# Designing a minibinder against the exodeoxyribonuclease 7 small subunit

The target is the exodeoxyribonuclease 7 small subunit from Pseudomonadota.

Target sequence: MSPSKAKTAPAQANLPDDQAPPASFEAAVAELEALVDVMDSQNMGLDQLLTDYKRGAFLVKYCRDRLNQVRQEVTEIELGLNKPVAEGEQ

Starting binder: NFNELLDMLDEILDLIEDAAIDLGLSKEFVRKAARQAFSYAIKVLKLFPKSIENGGLSPEEEKELKDLKKSIEDLKKAVKKEIKEVKKAQ

Backbone model:
Amino acid sequence: MSPSKAKTAPAQANLPDDQAPPASFEAAVAELEALVDVMDSQNMGLDQLLTDYKRGAFLVKYCRDRLNQVRQEVTEIELGLNKPVAEGEQ
Amino acid sequence: NFNELLDMLDEILDLIEDAAIDLGLSKEFVRKAARQAFSYAIKVLKLFPKSIENGGLSPEEEKELKDLKKSIEDLKKAVKKEIKEVKKAQ
């Protein structure tokens, strides 16, 4: 849908107001690599620059937030070694 | 750590965006600085899964992370310096 170029709903294709999250860290890395390759060009247009900038910045923020979640999950597992066994007992 | 580096990159990208809107940073500066920030983010994101899966980073990977930290700090300084120079020219 959002990556589609054949849909009859161009508002989805032409309006990147809502950024779609990447499927994984690996997907985020692949998108960032593609953006870096495009941004290597000195002939990059202003509209393309603004679009690619917003996407890349979103990807960085997404990954930062995801790493915070992973850090919290690791902490909870370590503390869970001291939790009561009966969390789901009731 | 990885969160600190991504937080710093996010801060750098916010600085660039705000200054580009308010002060009119050159397209070439924005393109180059954003490309560098995304490149550093890619490297950080590639190291993070290894740290979790391997229970840490190798000495070579630790050196890479330290080098990334210095590079990201230098990018932050370069962005702040450019903003200061543009403000002086007003």
């Amino acid at each position: 849908m959002s990556p589609s170029k054949a849909k009859t709903a161009p508002a989805q294709a032409n309006l990147p107001d809502d950024q779609a999250p990447p499927a994984s860290f690996e997907a985020a890395v692949a998108e960032l690599e593609a953006l870096v390759d495009v941004m290597d060009s000195q002939n990059m247009g202003l509209d393309q620059l603004l679009t690619d900038y917003k996407r890349g910045a979103f990807l960085v923020k997404y990954c930062r937030d995801r790493l915070n979640q992973v850090r919290q999950e690791v902490t909870e597992i370590e503390l869970g070694l001291n939790k009561p066994v009966a969390e789901g007992e009731q | 750590n990885f969160n600190e580096l991504l937080d710093m990159l996010d801060e750098i990208l916010d600085l660039i965006e705000d200054a580009a809107i308010d002060l009119g940073l050159s397209k070439e500066f924005v393109r180059k600085a954003a490309r560098q920030a995304f490149s550093y983010a890619i490297k950080v994101l590639k190291l993070f899964p290894k740290s979790i899966e391997n229970g840490g980073l190798s000495p070579e990977e630790e050196k890479e992370l330290k080098d990334l930290k210095k590079s990201i700090e230098d990018l932050k300084k370069a962005v702040k310096k450019e903003i200061k120079e543009v403000k002086k020219a007003q």

None of these binders has been made or assayed, so every structure and binding effect described here is a computed prediction.

## 1. Mutant K46E

What happens when K46E reverses a charge on the binder's second helix?

Result: The replacement is predicted to be neutral, and the starting design remains the baseline. Binder Lys46 forms a salt bridge with target Glu33, whereas glutamate puts two negative charges close together. That this is tolerated suggests the bridge contributes little.

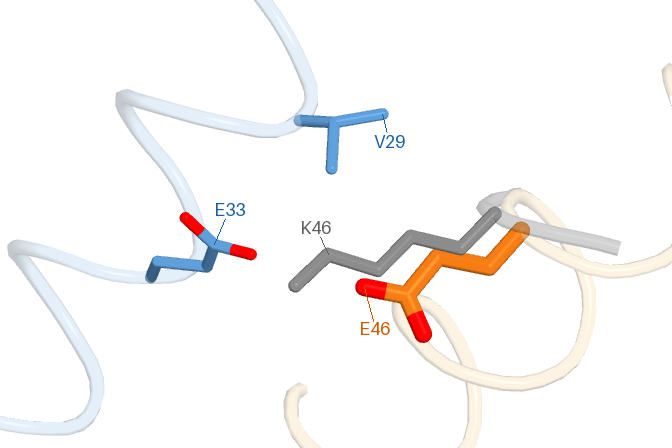
K46E near target Val29 and Glu33, with the old side chain in gray, the new one in orange and target residues in blue. Each close-up shows one of several predicted models, with close polar atoms joined by dashes; the text follows the consensus of the predictions, so the two can differ.

## 2. Mutant D10T, A37V

How does the binder respond to D10T in its first helix and A37V in its second?

Result: The pair is expected to enhance affinity, and both replacements enter the baseline. Binder Thr10 still rests against target Lys61 but lacks the aspartate's salt bridges to Lys61 and Arg64. Neither alanine nor valine at position 37 touches the target consistently. The contacts do not explain the gain, and neither replacement can be credited alone.

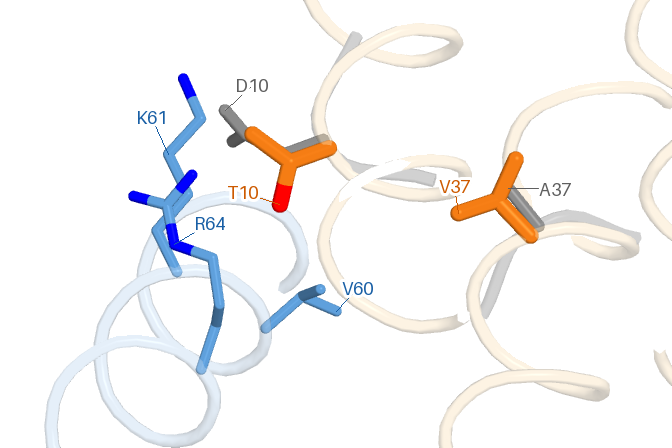
D10T and A37V, with target Val60, Lys61 and Arg64.

## 3. Mutant I16L, K27V

What is the effect of combining I16L in the first helix with K27V in the second?

Result: This mutant is predicted to bind worse and is set aside. Binder Leu16 meets target Tyr53, as isoleucine does. Binder Val27 keeps contact with target Leu49 but loses the lysine's contact with Leu46 and its hydrogen bond to the Met44 backbone. Valine's shorter, nonpolar side chain may be responsible, although a cost from I16L cannot be excluded.

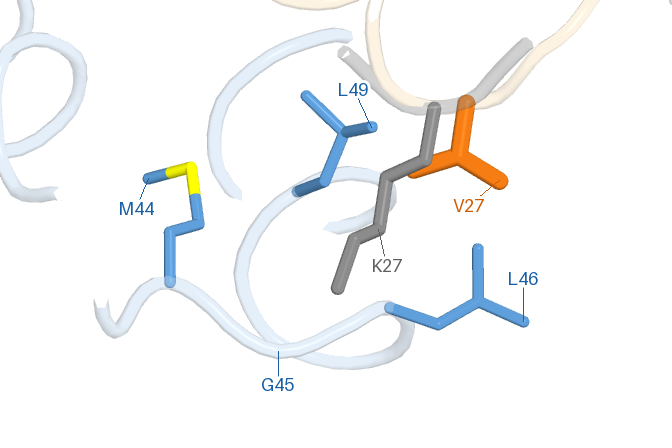
K27V beside target Met44, Gly45, Leu46 and Leu49.

## 4. Mutant N3I, I42W

N3I makes the start of the first helix less polar, and I42W enlarges a side chain on the second. What follows?

Result: Predicted affinity is about the same, so the baseline stands. Binder Ile3 gives up a hydrogen bond to target Asn68 while extending its contacts to Arg71. Binder Trp42 touches target Val29 in place of Leu32, and the salt bridge from binder Lys46 to target Glu33 disappears. These changes may be minor or may offset each other.

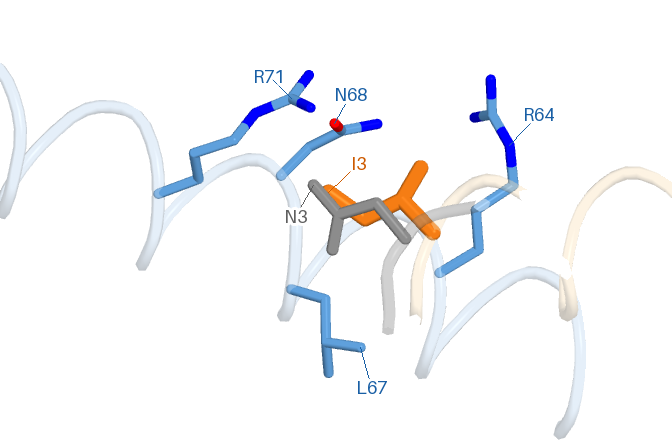
N3I among target Arg64, Leu67, Asn68 and Arg71.

## 5. Mutant A34G

What does removing a methyl group from the second helix with A34G do?

Result: A34G is predicted to be beneficial and joins the baseline. Binder Ala34 lies against target Met39 and Tyr53, whereas glycine makes a backbone hydrogen bond to Tyr53. Meanwhile, binder Leu13 loses its own backbone bond to that tyrosine. Glycine usually destabilizes a helix, but here it probably makes room for the tyrosine hydroxyl to approach the main chain.

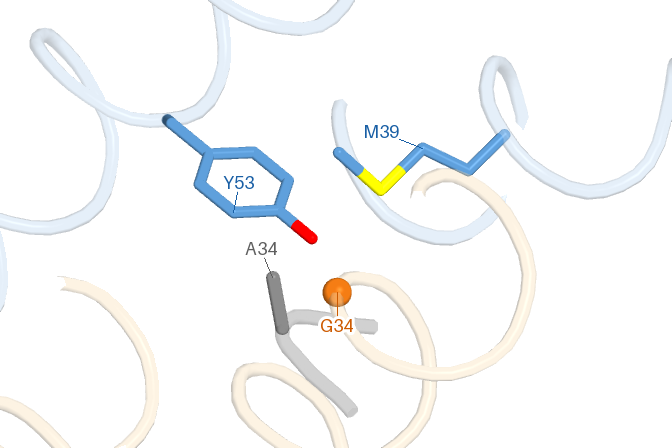
A34G next to target Met39 and Tyr53.

## 6. Mutant N3E, M8L, L13R, F48R

How do N3E, M8L and L13R in the first helix fare alongside F48R in the second?

Result: Together they are expected to reduce affinity, and none is kept. Binder Glu3 forms a salt bridge with target Arg64, binder Arg13 preserves the contacts with target Tyr53 and Ala57, and position 8 has no lasting partner. Binder Arg48 gains a hydrogen bond to target Asn68 but brings positive charge near Arg71, which the phenylalanine ring rests against in the baseline. Repulsion there is plausible, though not isolated as the cause.

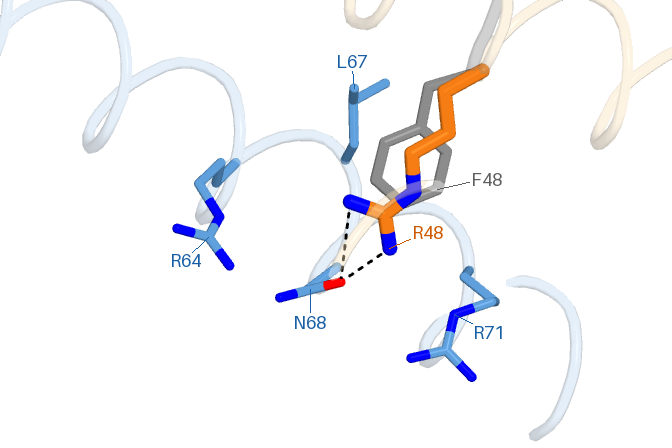
F48R with target Arg64, Leu67, Asn68 and Arg71.

## 7. Mutant L45K

What happens when L45K exchanges a second-helix leucine for lysine?

Result: The mutant is predicted to bind far worse, so the baseline keeps Leu45. The leucine touches target Cys63, and lysine reaches Phe25 and Val29 as well. These neighbors are largely nonpolar, so the likely cost is drawing a charged group out of water without giving it a partner. Touching more of the target need not mean a better fit.

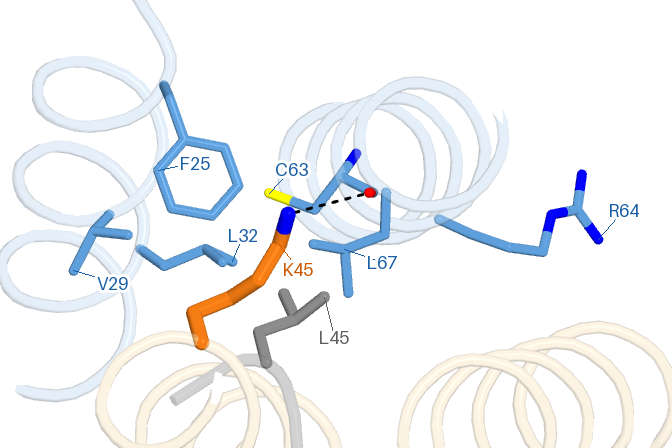
L45K amid target Phe25, Val29, Leu32, Cys63 and Leu67.

## 8. Mutant R35A, A41D, F48Y, P49A

What is the combined effect of R35A, A41D, F48Y and P49A, all on the second helix?

Result: This combination is predicted to bind better and becomes the baseline. Binder Tyr48 retains the ring's contacts with target Leu67 and Arg71 and adds a hydrogen bond to Asn68. Binder Ala49 touches target Phe25 and Leu67, as proline does, and may suit the helix better. Binder Asp41 settles against target Val60, while binder Ala35 keeps target Met39 but loses Val36 and the salt bridge to Asp40. The individual contributions cannot be separated.

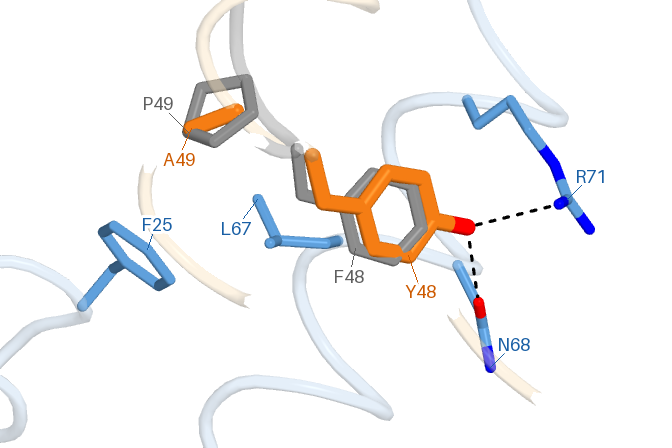
F48Y and P49A near target Phe25, Leu67, Asn68 and Arg71.

## 9. Mutant L45M

How does L45M, which puts methionine in the second helix, compare with the baseline?

Result: Little change in affinity is expected, and leucine stays. Binder Met45 maintains the contact with target Cys63 and also reaches Val60 and Leu67, while binder Ala49 loses touch with target Leu67. Set beside L45K, this suggests that the site accepts a long, flexible side chain if it is nonpolar.

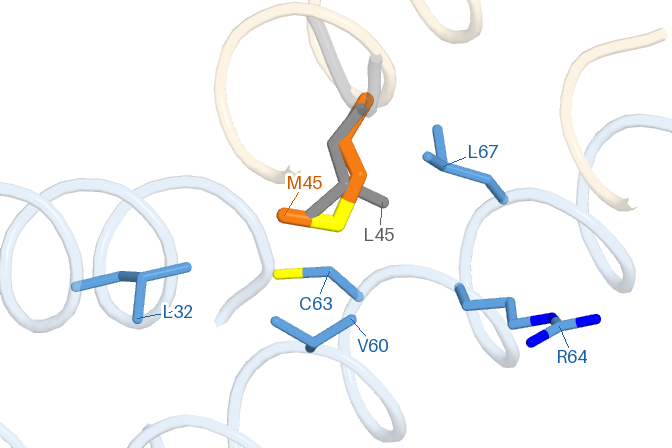
L45M with target Leu32, Val60, Cys63 and Leu67.

## 10. Mutant A20M, L45R

What comes of pairing A20M in the first helix with L45R in the second?

Result: The pair is predicted to be strongly deleterious and is dropped. Binder Met20 gains contacts with target Leu50 and Tyr53, and binder Arg45 still meets target Cys63. Elsewhere, binder Asn3 loses its hydrogen bonds to target Arg64 and Asn68. A20M is not tested alone, but the resemblance to L45K points to positive charge at position 45 as the likely problem.

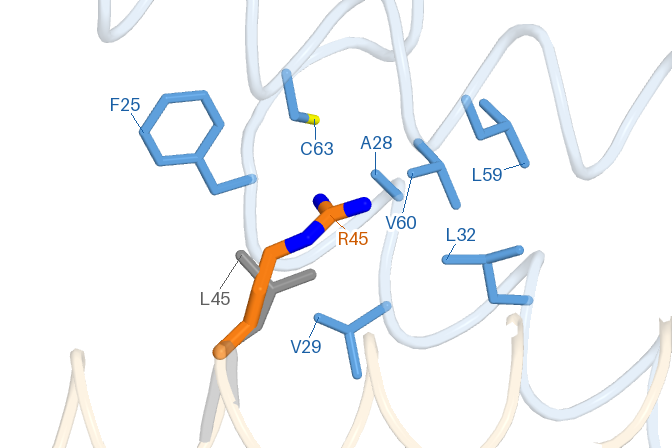
L45R, with the old binder overlaid on the new pose, near target Phe25, Val29, Leu32, Val60 and Cys63.

## 11. Mutant L6M, G34L, F38L, K46T

How does the binder fare with L6M in the first helix plus G34L, F38L and K46T in the second?

Result: Reduced affinity is expected, leaving the baseline unchanged. Binder Leu34 touches target Met39, Leu49 and Tyr53 but lacks glycine's backbone hydrogen bond. Binder Leu38 keeps target Met39 and Gly56 while losing the ring's contacts with Leu32, Leu35 and Tyr53. Either change could account for the decline. Binder Met6 stays against target Arg64, and binder Thr46 forfeits the bridge to target Glu33, which already appears dispensable.

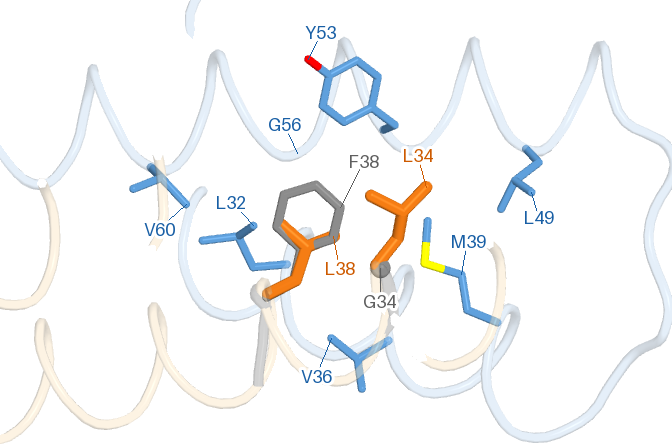
F38L and G34L among target Leu32, Met39, Leu49, Tyr53 and Gly56.

## 12. Mutant N3D

Does a negative charge at the start of the first helix, introduced by N3D, make a difference?

Result: N3D is predicted to be neutral and is not adopted. Binder Asp3 turns a side-chain hydrogen bond with target Arg64 into a salt bridge and keeps the bond to Asn68. The added attraction may be offset by the cost of removing water from the charged groups.

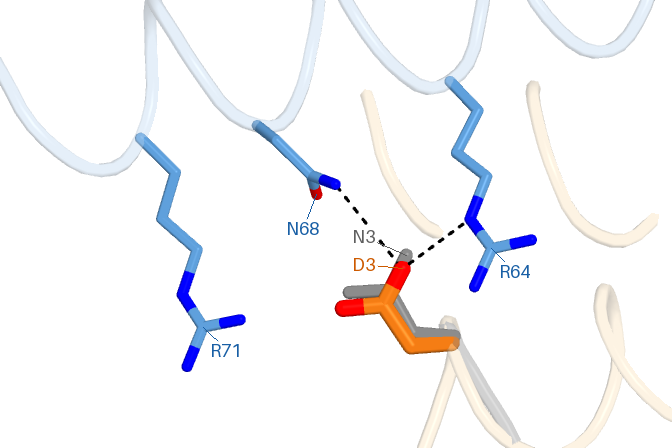
N3D beside target Arg64, Asn68 and Arg71.

## 13. Mutant N3Q, L6Y, A35F, F38N

What happens when N3Q and L6Y in the first helix accompany A35F and F38N in the second?

Result: These replacements are expected to reduce affinity sharply, and all are discarded. Binder Phe38 nestles among target Leu32, Leu35, Met39, Tyr53 and Gly56, whereas asparagine only grazes Val36 and Met39. Leaving this hydrophobic patch uncovered is a likely cause, though not an isolated one. Binder Gln3 also loses the bond to target Asn68. New contacts from binder Tyr6 to target Val60, and from binder Phe35 to target Val36 and Asp40, do not rescue the mutant.

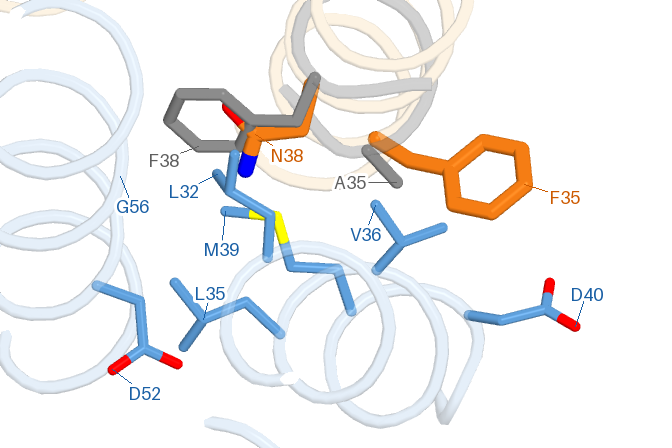
F38N and A35F with target Leu32, Leu35, Val36, Met39 and Asp40.

## 14. Mutant D7A, Y48M

What is the effect of D7A in the first helix together with Y48M in the second?

Result: The mutant is predicted to bind about as well as the baseline, which is retained. Binder Ala7 cannot form the aspartate's salt bridge to target Arg64. Binder Met48 holds on to target Leu67 but loses Arg71 and the hydrogen bond to Asn68. Neither polar link therefore seems essential.

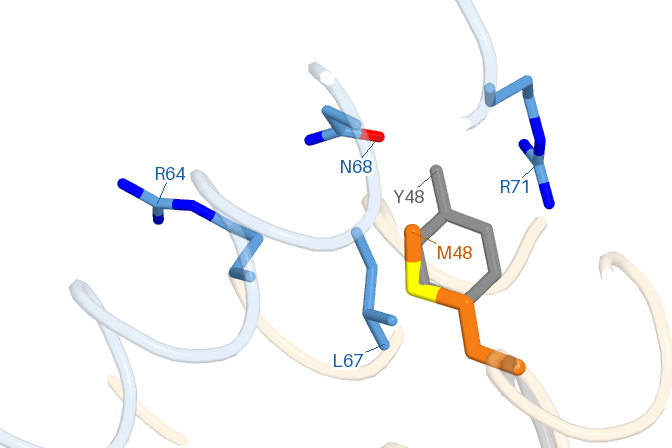
Y48M near target Arg64, Leu67, Asn68 and Arg71.

## 15. Mutant V30W, A35Y

How do the aromatic replacements V30W and A35Y on the second helix affect the design?

Result: Binding is predicted to be worse, and neither is carried forward. Binder Trp30 adds a contact with target Leu46 and a further hydrogen bond to Tyr53, while binder Tyr35 trades target Met39 for Val36 and Asp40. However, binder Ile21 separates from target Leu50, and binder Lys27 from target Gly45 and Leu46. One or both rings may be disturbing the fit nearby.

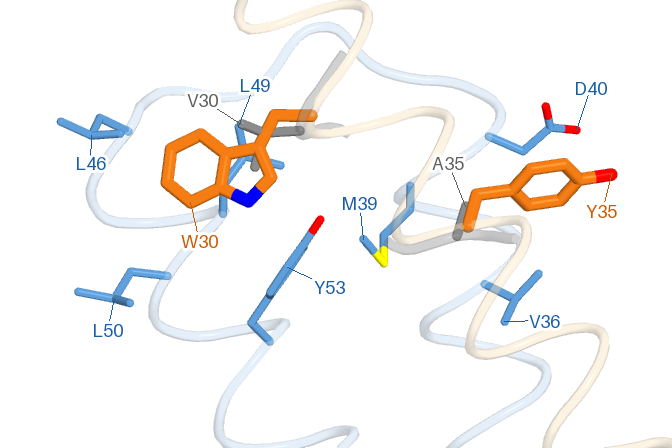
V30W and A35Y with target Val36, Met39, Asp40, Leu46, Leu49 and Tyr53.

## 16. Mutant N3Q, E17S, D22N, K27V

What follows from N3Q, E17S and D22N in the first helix, combined with K27V in the second?

Result: The set is predicted to be neutral, so the baseline holds. Binder Gln3 preserves the hydrogen bonds to target Arg64 and Asn68, and position 22 has no regular partner. Binder Ser17 still touches target Tyr53 but loses a salt bridge to Lys54. Binder Val27 only brushes the target, where lysine lies against Gly45 and Leu46. K27V may matter less here than in mutant 3 because the lysine no longer bonds to target Met44, although the accompanying replacements also differ.

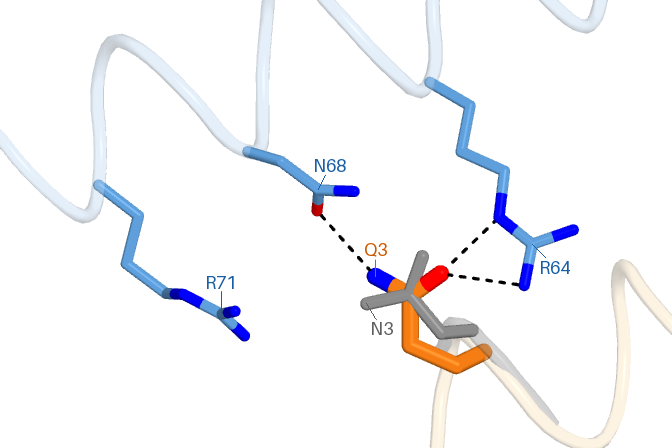
N3Q next to target Arg64, Asn68 and Arg71.

## The final design and what the target favors

The best design overall is mutant 8, which carries D10T, A34G, R35A, A37V, A41D, F48Y and P49A. It is predicted to bind far better than the starting binder, and its interface is modelled with confidence.

Final binder: NFNELLDMLTEILDLIEDAAIDLGLSKEFVRKAGAQVFSYDIKVLKLYAKSIENGGLSPEEEKELKDLKKSIEDLKKAVKKEIKEVKKAQ

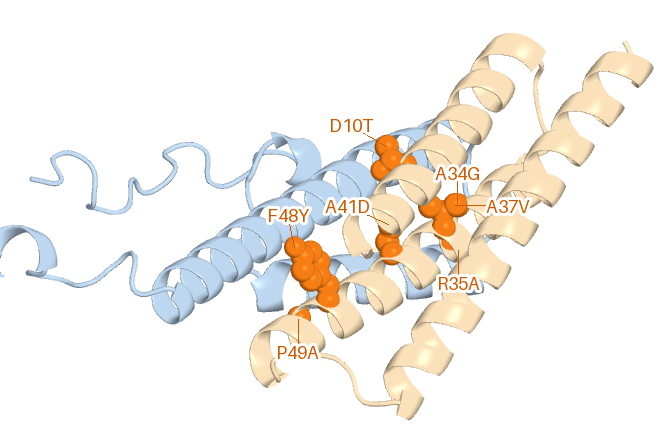
The final complex, with the target in pale blue, the binder in pale orange and side chains that differ from the start as orange spheres.

The predictions favor a binder whose second helix covers the target's hydrophobic surface. They point to phenylalanine at binder position 38, facing the patch around target Leu32, Met39 and Tyr53, and to leucine or methionine at position 45, beside target Cys63. Glycine is preferred at position 34, where the backbone bonds to target Tyr53 while binder Leu13, Ile16 and Val30 surround that ring. Near target Leu67, an uncharged side chain such as tyrosine or methionine suits position 48, and the best design has alanine at 49.

Polar contacts appear more forgiving. Binder position 3 accepts several side chains, and the salt bridges from positions 7, 10, 17, 35 and 46 are each lost in a mutant predicted to be neutral or beneficial.

The predictions weigh most clearly against positive charge at binder position 45. With less certainty, because the evidence comes from combined replacements, they also disfavor smaller or polar residues at 38, arginine at 48, leucine at 34, and large aromatic side chains at 30 or 35.